# Side-chain replacements in a minibinder against an HTH cro/C1-type protein

The target is an HTH cro/C1-type domain-containing protein from Lactobacillaceae.

Target sequence: MQYTEDLFRKNLFDAVVESNLSNAEIARRIDVSRSTITKWLKGVSSPTQSKIIHIARTLNKEPSWFFIDHSVNQAQIANLNQAQLLIANTIDPAISEEDLKQILTYIRFVQDKQGQADS

Starting binder sequence: MSELDKLKEEKRRFERIAAIALIIIAIAAKQNNEELYEEAMTIYIDTINILDDLEEKIKKEEGS

Backbone model:
């Protein structure tokens, strides 16, 4: 499975972040819905081979790039600015997982209150 | 405060939220915590979609 599908999805996420394009803009360029981009990033569905070519063109990557393991080479770290890296490196060793989940829970609450469904 | 000003303020708020989620993704990756990584990634993606919607509303207010 699962290594290859997980690898593609994580590389797609990194490429999307690196592109500085909105999901709406990427969707427009590839001719899919923004929800399709979201599903690909969340692993709910996978793009076809032809869509992978369009994704690669849009994000300025070779199609093969998505199937190479970049994780050890700071893929997640490369997406952070200097202040974010400082925070990430400072917090990491002893920070409780529970505290991080509480921060995420608060963010989810804020997102739900703002709500796409309310617009 | 104008509707445009309110939208821009809300955009800045969610930009900060996106930054926090991205930091938590990085922390989860360093901890090899797959569950936390997936949660933070999902929240980041949803935040980006909120930002897309806000940007569209801002463009409408500025361009009309």
């Amino acid at each position: 499975m699962q290594y290859t599908e997980d690898l593609f999805r994580k590389n797609l996420f990194d490429a999307v972040v690196e592109s500085n394009l909105s999901n709406a803009e990427i969707a427009r360029r590839i001719d899919v819905s923004r929800s399709t981009i979201t599903k690909w990033l969340k692993g709910v569905s996978s793009p076809t081979q032809s869509k992978i070519i369009h994704i690669a063109r849009t994000l300025n990557k070779e199609p093969s790039w998505f199937f190479i393991d970049h994780s050890v080479n700071q893929a997640q770290i490369a997406n952070l600015n200097q202040a974010q890296l400082l925070i990430a490196n400072t917090i990491d060793p002893a920070i409780s997982e529970e505290d991080l989940k509480q921060i995420l829970t608060y963010i989810r609450f804020v997102q739900d209150k703002q709500g796409q469904a309310d617009s | 405060m104008s509707e445009l000003d309110k939208l821009k303020e809300e955009k800045r708020r969610f930009e900060r939220i996106a930054a926090i989620a991205l930091i938590i993704i990085a922390i989860a990756a360093k901890q090899n915590n797959e569950e936390l990584y997936e949660e933070a990634m999902t929240i980041y993606i949803d935040t980006i979609n909120i930002l897309d919607d806000l940007e569209e509303k801002i463009k409408k207010e500025e361009g009309s």

All structures and binding effects described here are computed, and none has been measured.

## Round 1: K to A at position 57

Replacing K with A at binder position 57 has no expected effect on affinity. Neither side chain, in helix 2, holds a steady contact with the target, which probably explains the tolerance, although the binder's D52 loses a hydrogen bond to the backbone of target N23. The starting design remains the reference, the best design so far.

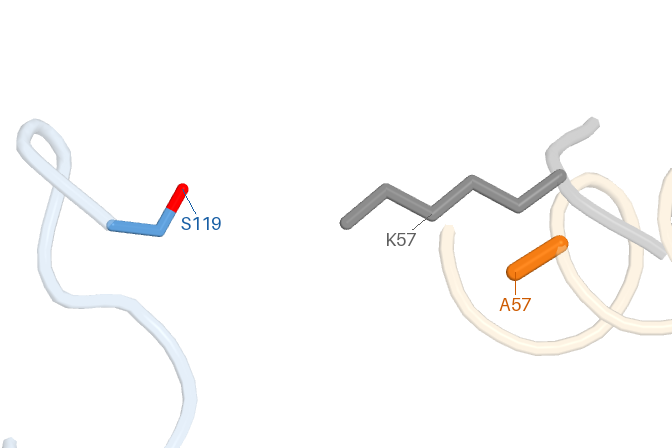
K to A at position 57 near target S119, with the old side chain gray, the new one orange and the target blue. In every panel, a dashed line is a polar contact in that particular model; a bond that most other predictions lack is treated as absent in the text.

## Round 2: I to L at position 43

For I to L at position 43, predicted binding is lower. In the reference, this helix 2 isoleucine rests against target L104 and I107, and its backbone hydrogen-bonds to Q111. The variant cannot be placed reliably on the target. Leucine is the same size but branches farther from the backbone, so shape may matter here as well as hydrophobicity. I43 stays.

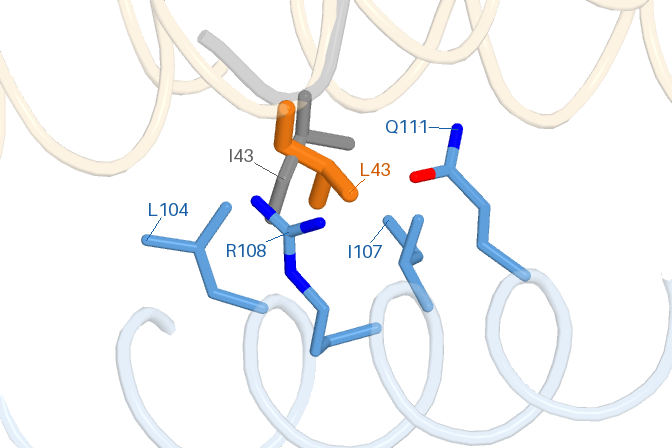
I to L at position 43, with target L104, I107, R108 and Q111.

## Round 3: I to A at position 45

The predicted effect of I to A at position 45, judged against the reference, is a large reduction in binding. I45, in helix 2, packs against target F13, L41 and K42. Alanine yields no dependable model of the complex, plausibly because a methyl group leaves much of that space unfilled. Isoleucine is retained.

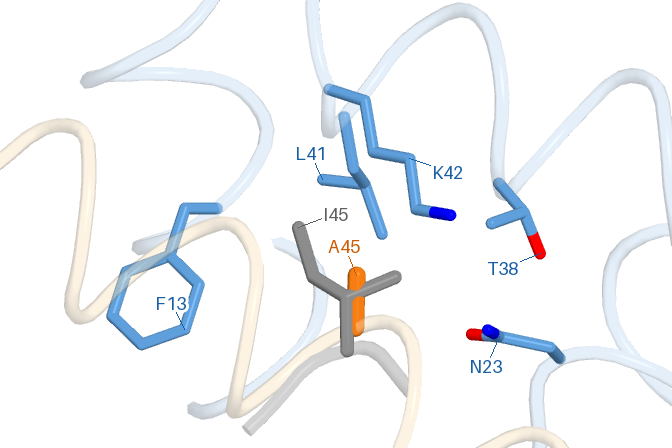
I to A at position 45, with target F13, L41 and K42.

## Round 4: N to S at position 49

Changing N to S at position 49 is predicted to be detrimental to affinity. From helix 2, N49 hydrogen-bonds to target N23 and T38, and meets R34 through packing and a backbone hydrogen bond. Serine only grazes R34 and T38 and seems too short to sustain this network. The binder's I45 gains contact with T38, but its D52 loses the bond to the N23 backbone. The reference is unchanged.

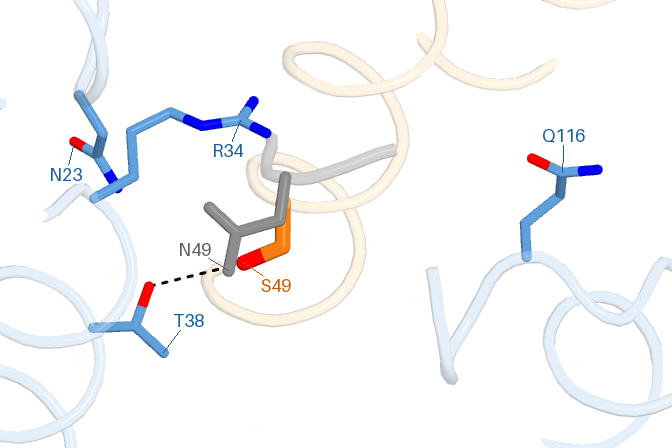
N to S at position 49, with target N23, R34 and T38.

## Round 5: I to V at position 25

For I to V at position 25, predicted binding is higher. Both residues pack against target F13 from helix 1, so the contacts do not explain the gain. Valine keeps the branched, hydrophobic character with one carbon fewer and may simply fit more easily. This variant becomes the reference.

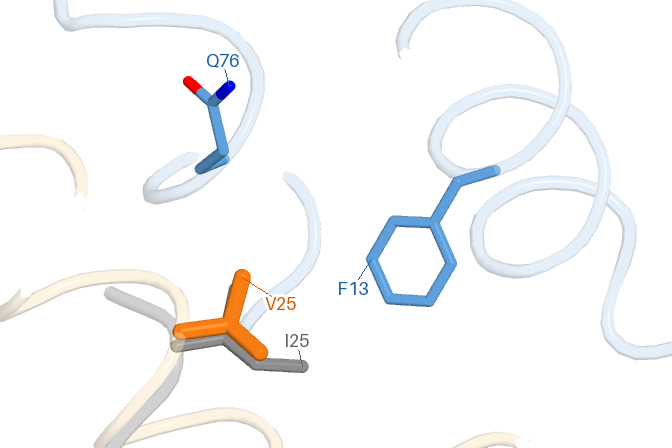
I to V at position 25, with target F13 and Q76.

## Round 6: V to A at position 25 and N to Y at position 49

Together, V to A at position 25 and N to Y at position 49 sharply reduce predicted binding. The binder's placement becomes uncertain. Alanine could weaken the packing on target F13, while a bulky tyrosine could disrupt the bonds to N23, R34 and T38. Their contributions cannot be separated, and neither is kept.

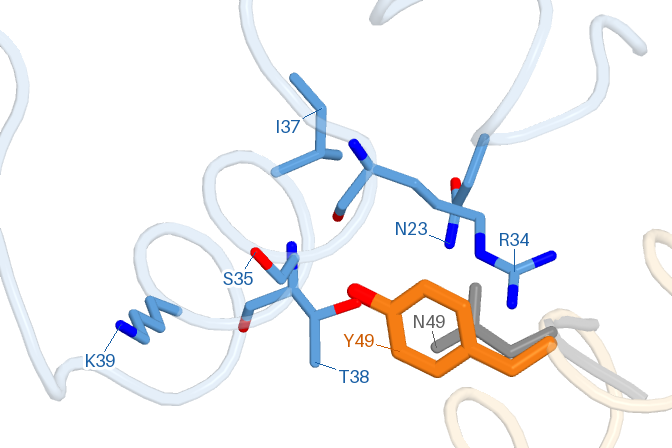
N to Y at position 49, with the variant laid onto the earlier design's pose beside target N23, R34 and T38.

## Round 7: M to K at position 41

The expected effect on affinity of M to K at position 41 is beneficial. Lysine preserves this helix 2 position's packing on target F13, presumably through its hydrocarbon stem. However, its positive charge lies near target R9, and the binder's E34 and Y37 lose their salt bridge and packing, respectively, with target K10. These changes offer no clear reason for the gain. K41 joins the reference.

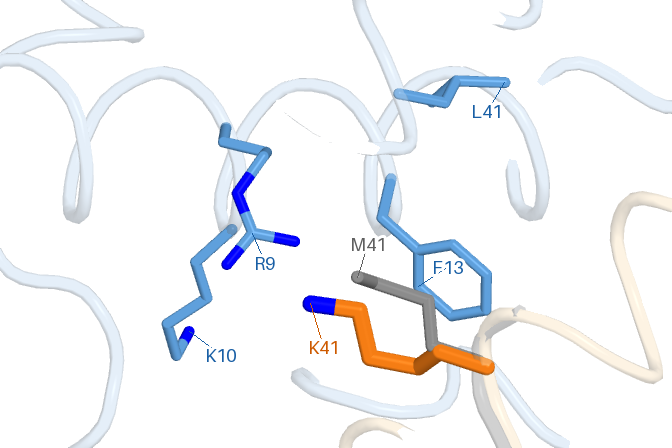
M to K at position 41, with target R9, K10, F13 and L41.

## Round 8: N to L at position 49

For N to L at position 49, predicted binding is far lower. No reliable arrangement of the complex emerges. Leucine is close to asparagine in size, but its side chain cannot hydrogen-bond to target N23 or T38, suggesting that this site needs the polar amide. N49 stays.

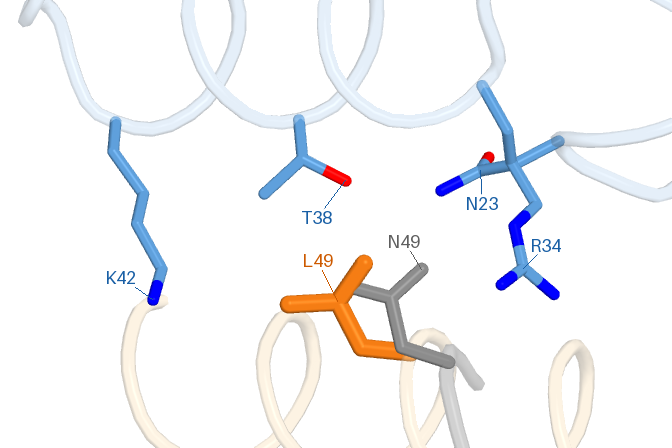
N to L at position 49, with target N23, R34 and T38.

## Round 9: D to N at position 52

Relative to the reference, D to N at position 52 causes a large reduction in computed binding. D52, in helix 2, forms a salt bridge with target R34, hydrogen-bonds to S22 and the A24 backbone, and packs against A24 and R34. The variant has no trustworthy placement. Asparagine nearly preserves the shape, so losing the negative charge is the likely cause. Aspartate is retained.

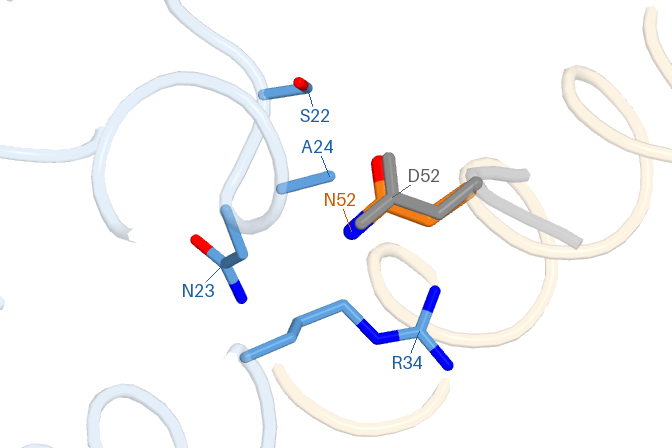
D to N at position 52, with target S22, N23, A24 and R34.

## Round 10: F to Y at position 14 and N to D at position 49

Combining F to Y at position 14 with N to D at position 49 is predicted to be strongly detrimental to affinity. In helix 1, tyrosine keeps phenylalanine's packing on target V110, Q111 and Q114 and adds a hydrogen bond to the V110 backbone. The binder's I20 also gains contact with target I107.

D49 forms a salt bridge with target R34 but gives up asparagine's hydrogen bonds, including those to N23 and T38. Earlier results make position 49 the likelier culprit, though neither replacement is tested alone. Both are discarded.

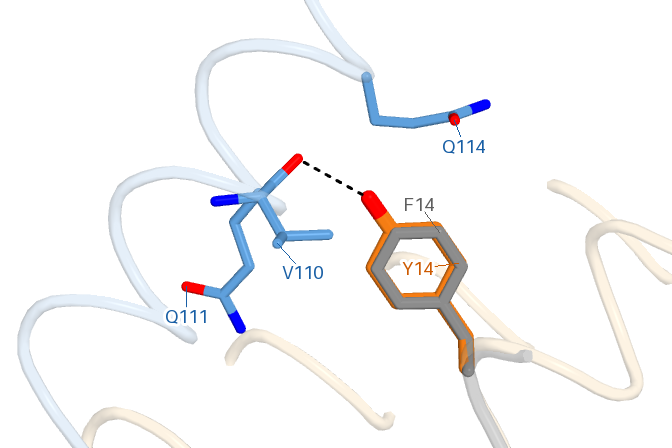
F to Y at position 14, with target V110, Q111 and Q114.

## Round 11: L to F at position 36

For L to F at position 36, predicted binding is lower. Leucine, in helix 2, touches target L100, while phenylalanine also reaches E97, K101 and L104. Meanwhile, the binder's E35 loses its salt bridge with target K101, and its I48 loses contact with target N23. The ring may crowd this region despite its broader contact. L36 stays.

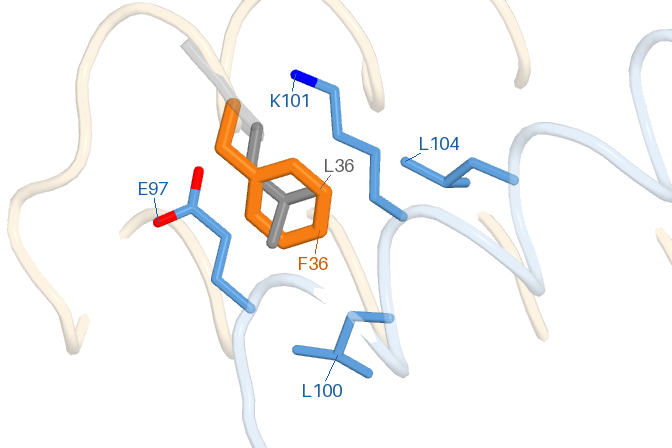
L to F at position 36, with target E97, L100, K101 and L104.

## Round 12: E to D at position 10

The predicted effect of E to D at position 10 is neutral. Both acidic residues only brush target Q114 from helix 1, so shortening the side chain probably sacrifices little. The reference keeps E10.

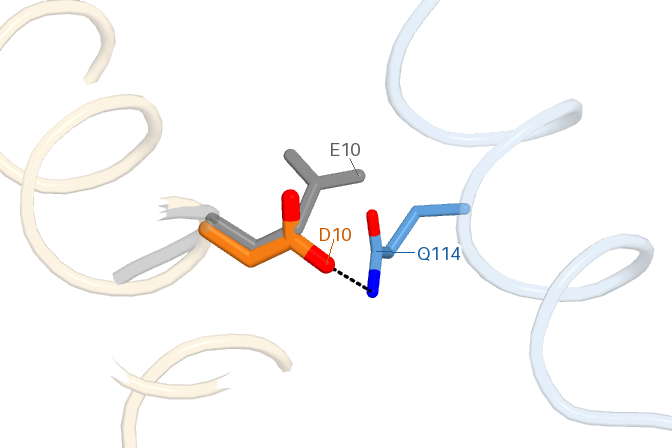
E to D at position 10, with target Q114.

## Round 13: I to S at position 48 and G to A at position 63

Making I to S at position 48 and G to A at position 63 together is expected to benefit affinity. Both lie in helix 2. I48 packs against target N23, which serine scarcely reaches, and neither residue at position 63 holds a steady target contact. The binder's N49 gains a hydrogen bond to target R34, while its E35 loses the salt bridge with target K101.

Serine may better suit the polar surroundings, and alanine generally favors a helix more than glycine does, but neither can be credited individually. Both enter the reference.

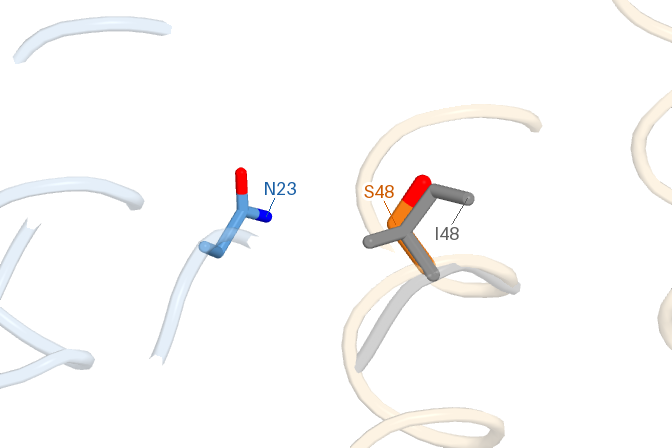
I to S at position 48, with target N23.

## Round 14: E to M at position 38

For E to M at position 38, predicted binding is steady. This helix 2 position trades a salt bridge with target R9 for packing against target E5. The binder's K41 also no longer sits near the like charge of R9, so gains and losses may cancel. E38 remains.

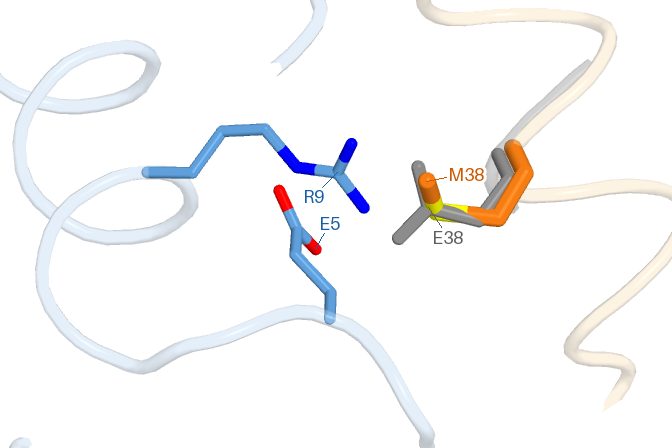
E to M at position 38, with target E5 and R9.

## Round 15: L to I at position 22

Against the reference, L to I at position 22 is neutral for computed binding. Either side chain packs from helix 1 onto target F13, V17 and L80. Unlike position 43, this site appears to accept both branching patterns. L22 is kept.

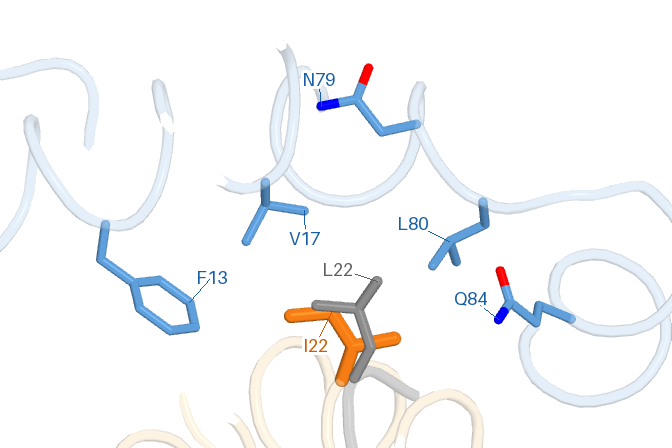
L to I at position 22, with target F13, V17 and L80.

## Round 16: I to L at position 17

The expected effect on affinity of I to L at position 17 is beneficial. Both residues, in helix 1, contact target I107 and V110. The binder's E35 regains its salt bridge with target K101, while its N49 loses the recently added hydrogen bond to target R34. The contacts do not settle the cause, though leucine's greater preference for helices may help. L17 is carried forward.

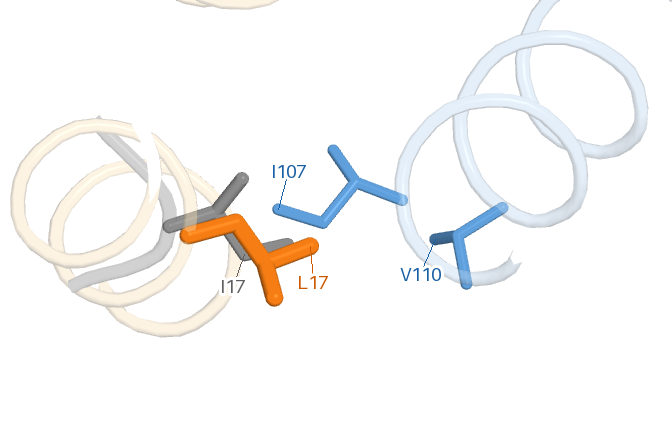
I to L at position 17, with target I107 and V110.

## The resulting design

The best design comes from round 16 and carries I to L at position 17, I to V at 25, M to K at 41, I to S at 48 and G to A at 63. Its predicted binding is far better than that of the starting design, and its interface is modelled with confidence.

Final binder sequence: MSELDKLKEEKRRFERLAAIALIIVAIAAKQNNEELYEEAKTIYIDTSNILDDLEEKIKKEEAS

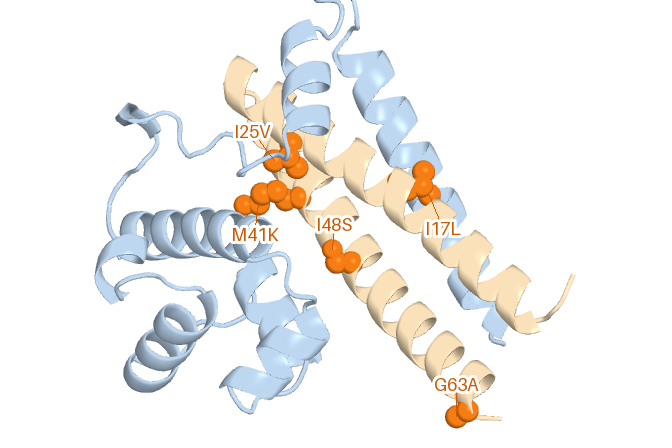
The final complex, with the target pale blue, the binder pale orange and side chains that differ from the start as orange spheres.

## What this target wants from a binder

The predictions favor well-fitted hydrophobic side chains on two target surfaces. Around target F13, the binder needs the bulk of I45, does better with valine than isoleucine at 25 and with lysine than methionine at 41, and accepts leucine or isoleucine at 22. Along target L100 to Q114, the favored binder residues are L17, L36 and I43, with F14 and I24 adding packing.

At the polar patch around target N23, R34 and T38, the predictions favor a hydrogen-bonding asparagine at binder position 49 and a negatively charged aspartate at 52. Binder positions 10, 38 and 57 tolerate the replacements tried.

The models argue against shrinking binder I45 to alanine, replacing N49, neutralizing D52, exchanging I43 for leucine or enlarging L36 to phenylalanine. Added contacts alone do not ensure better predicted binding.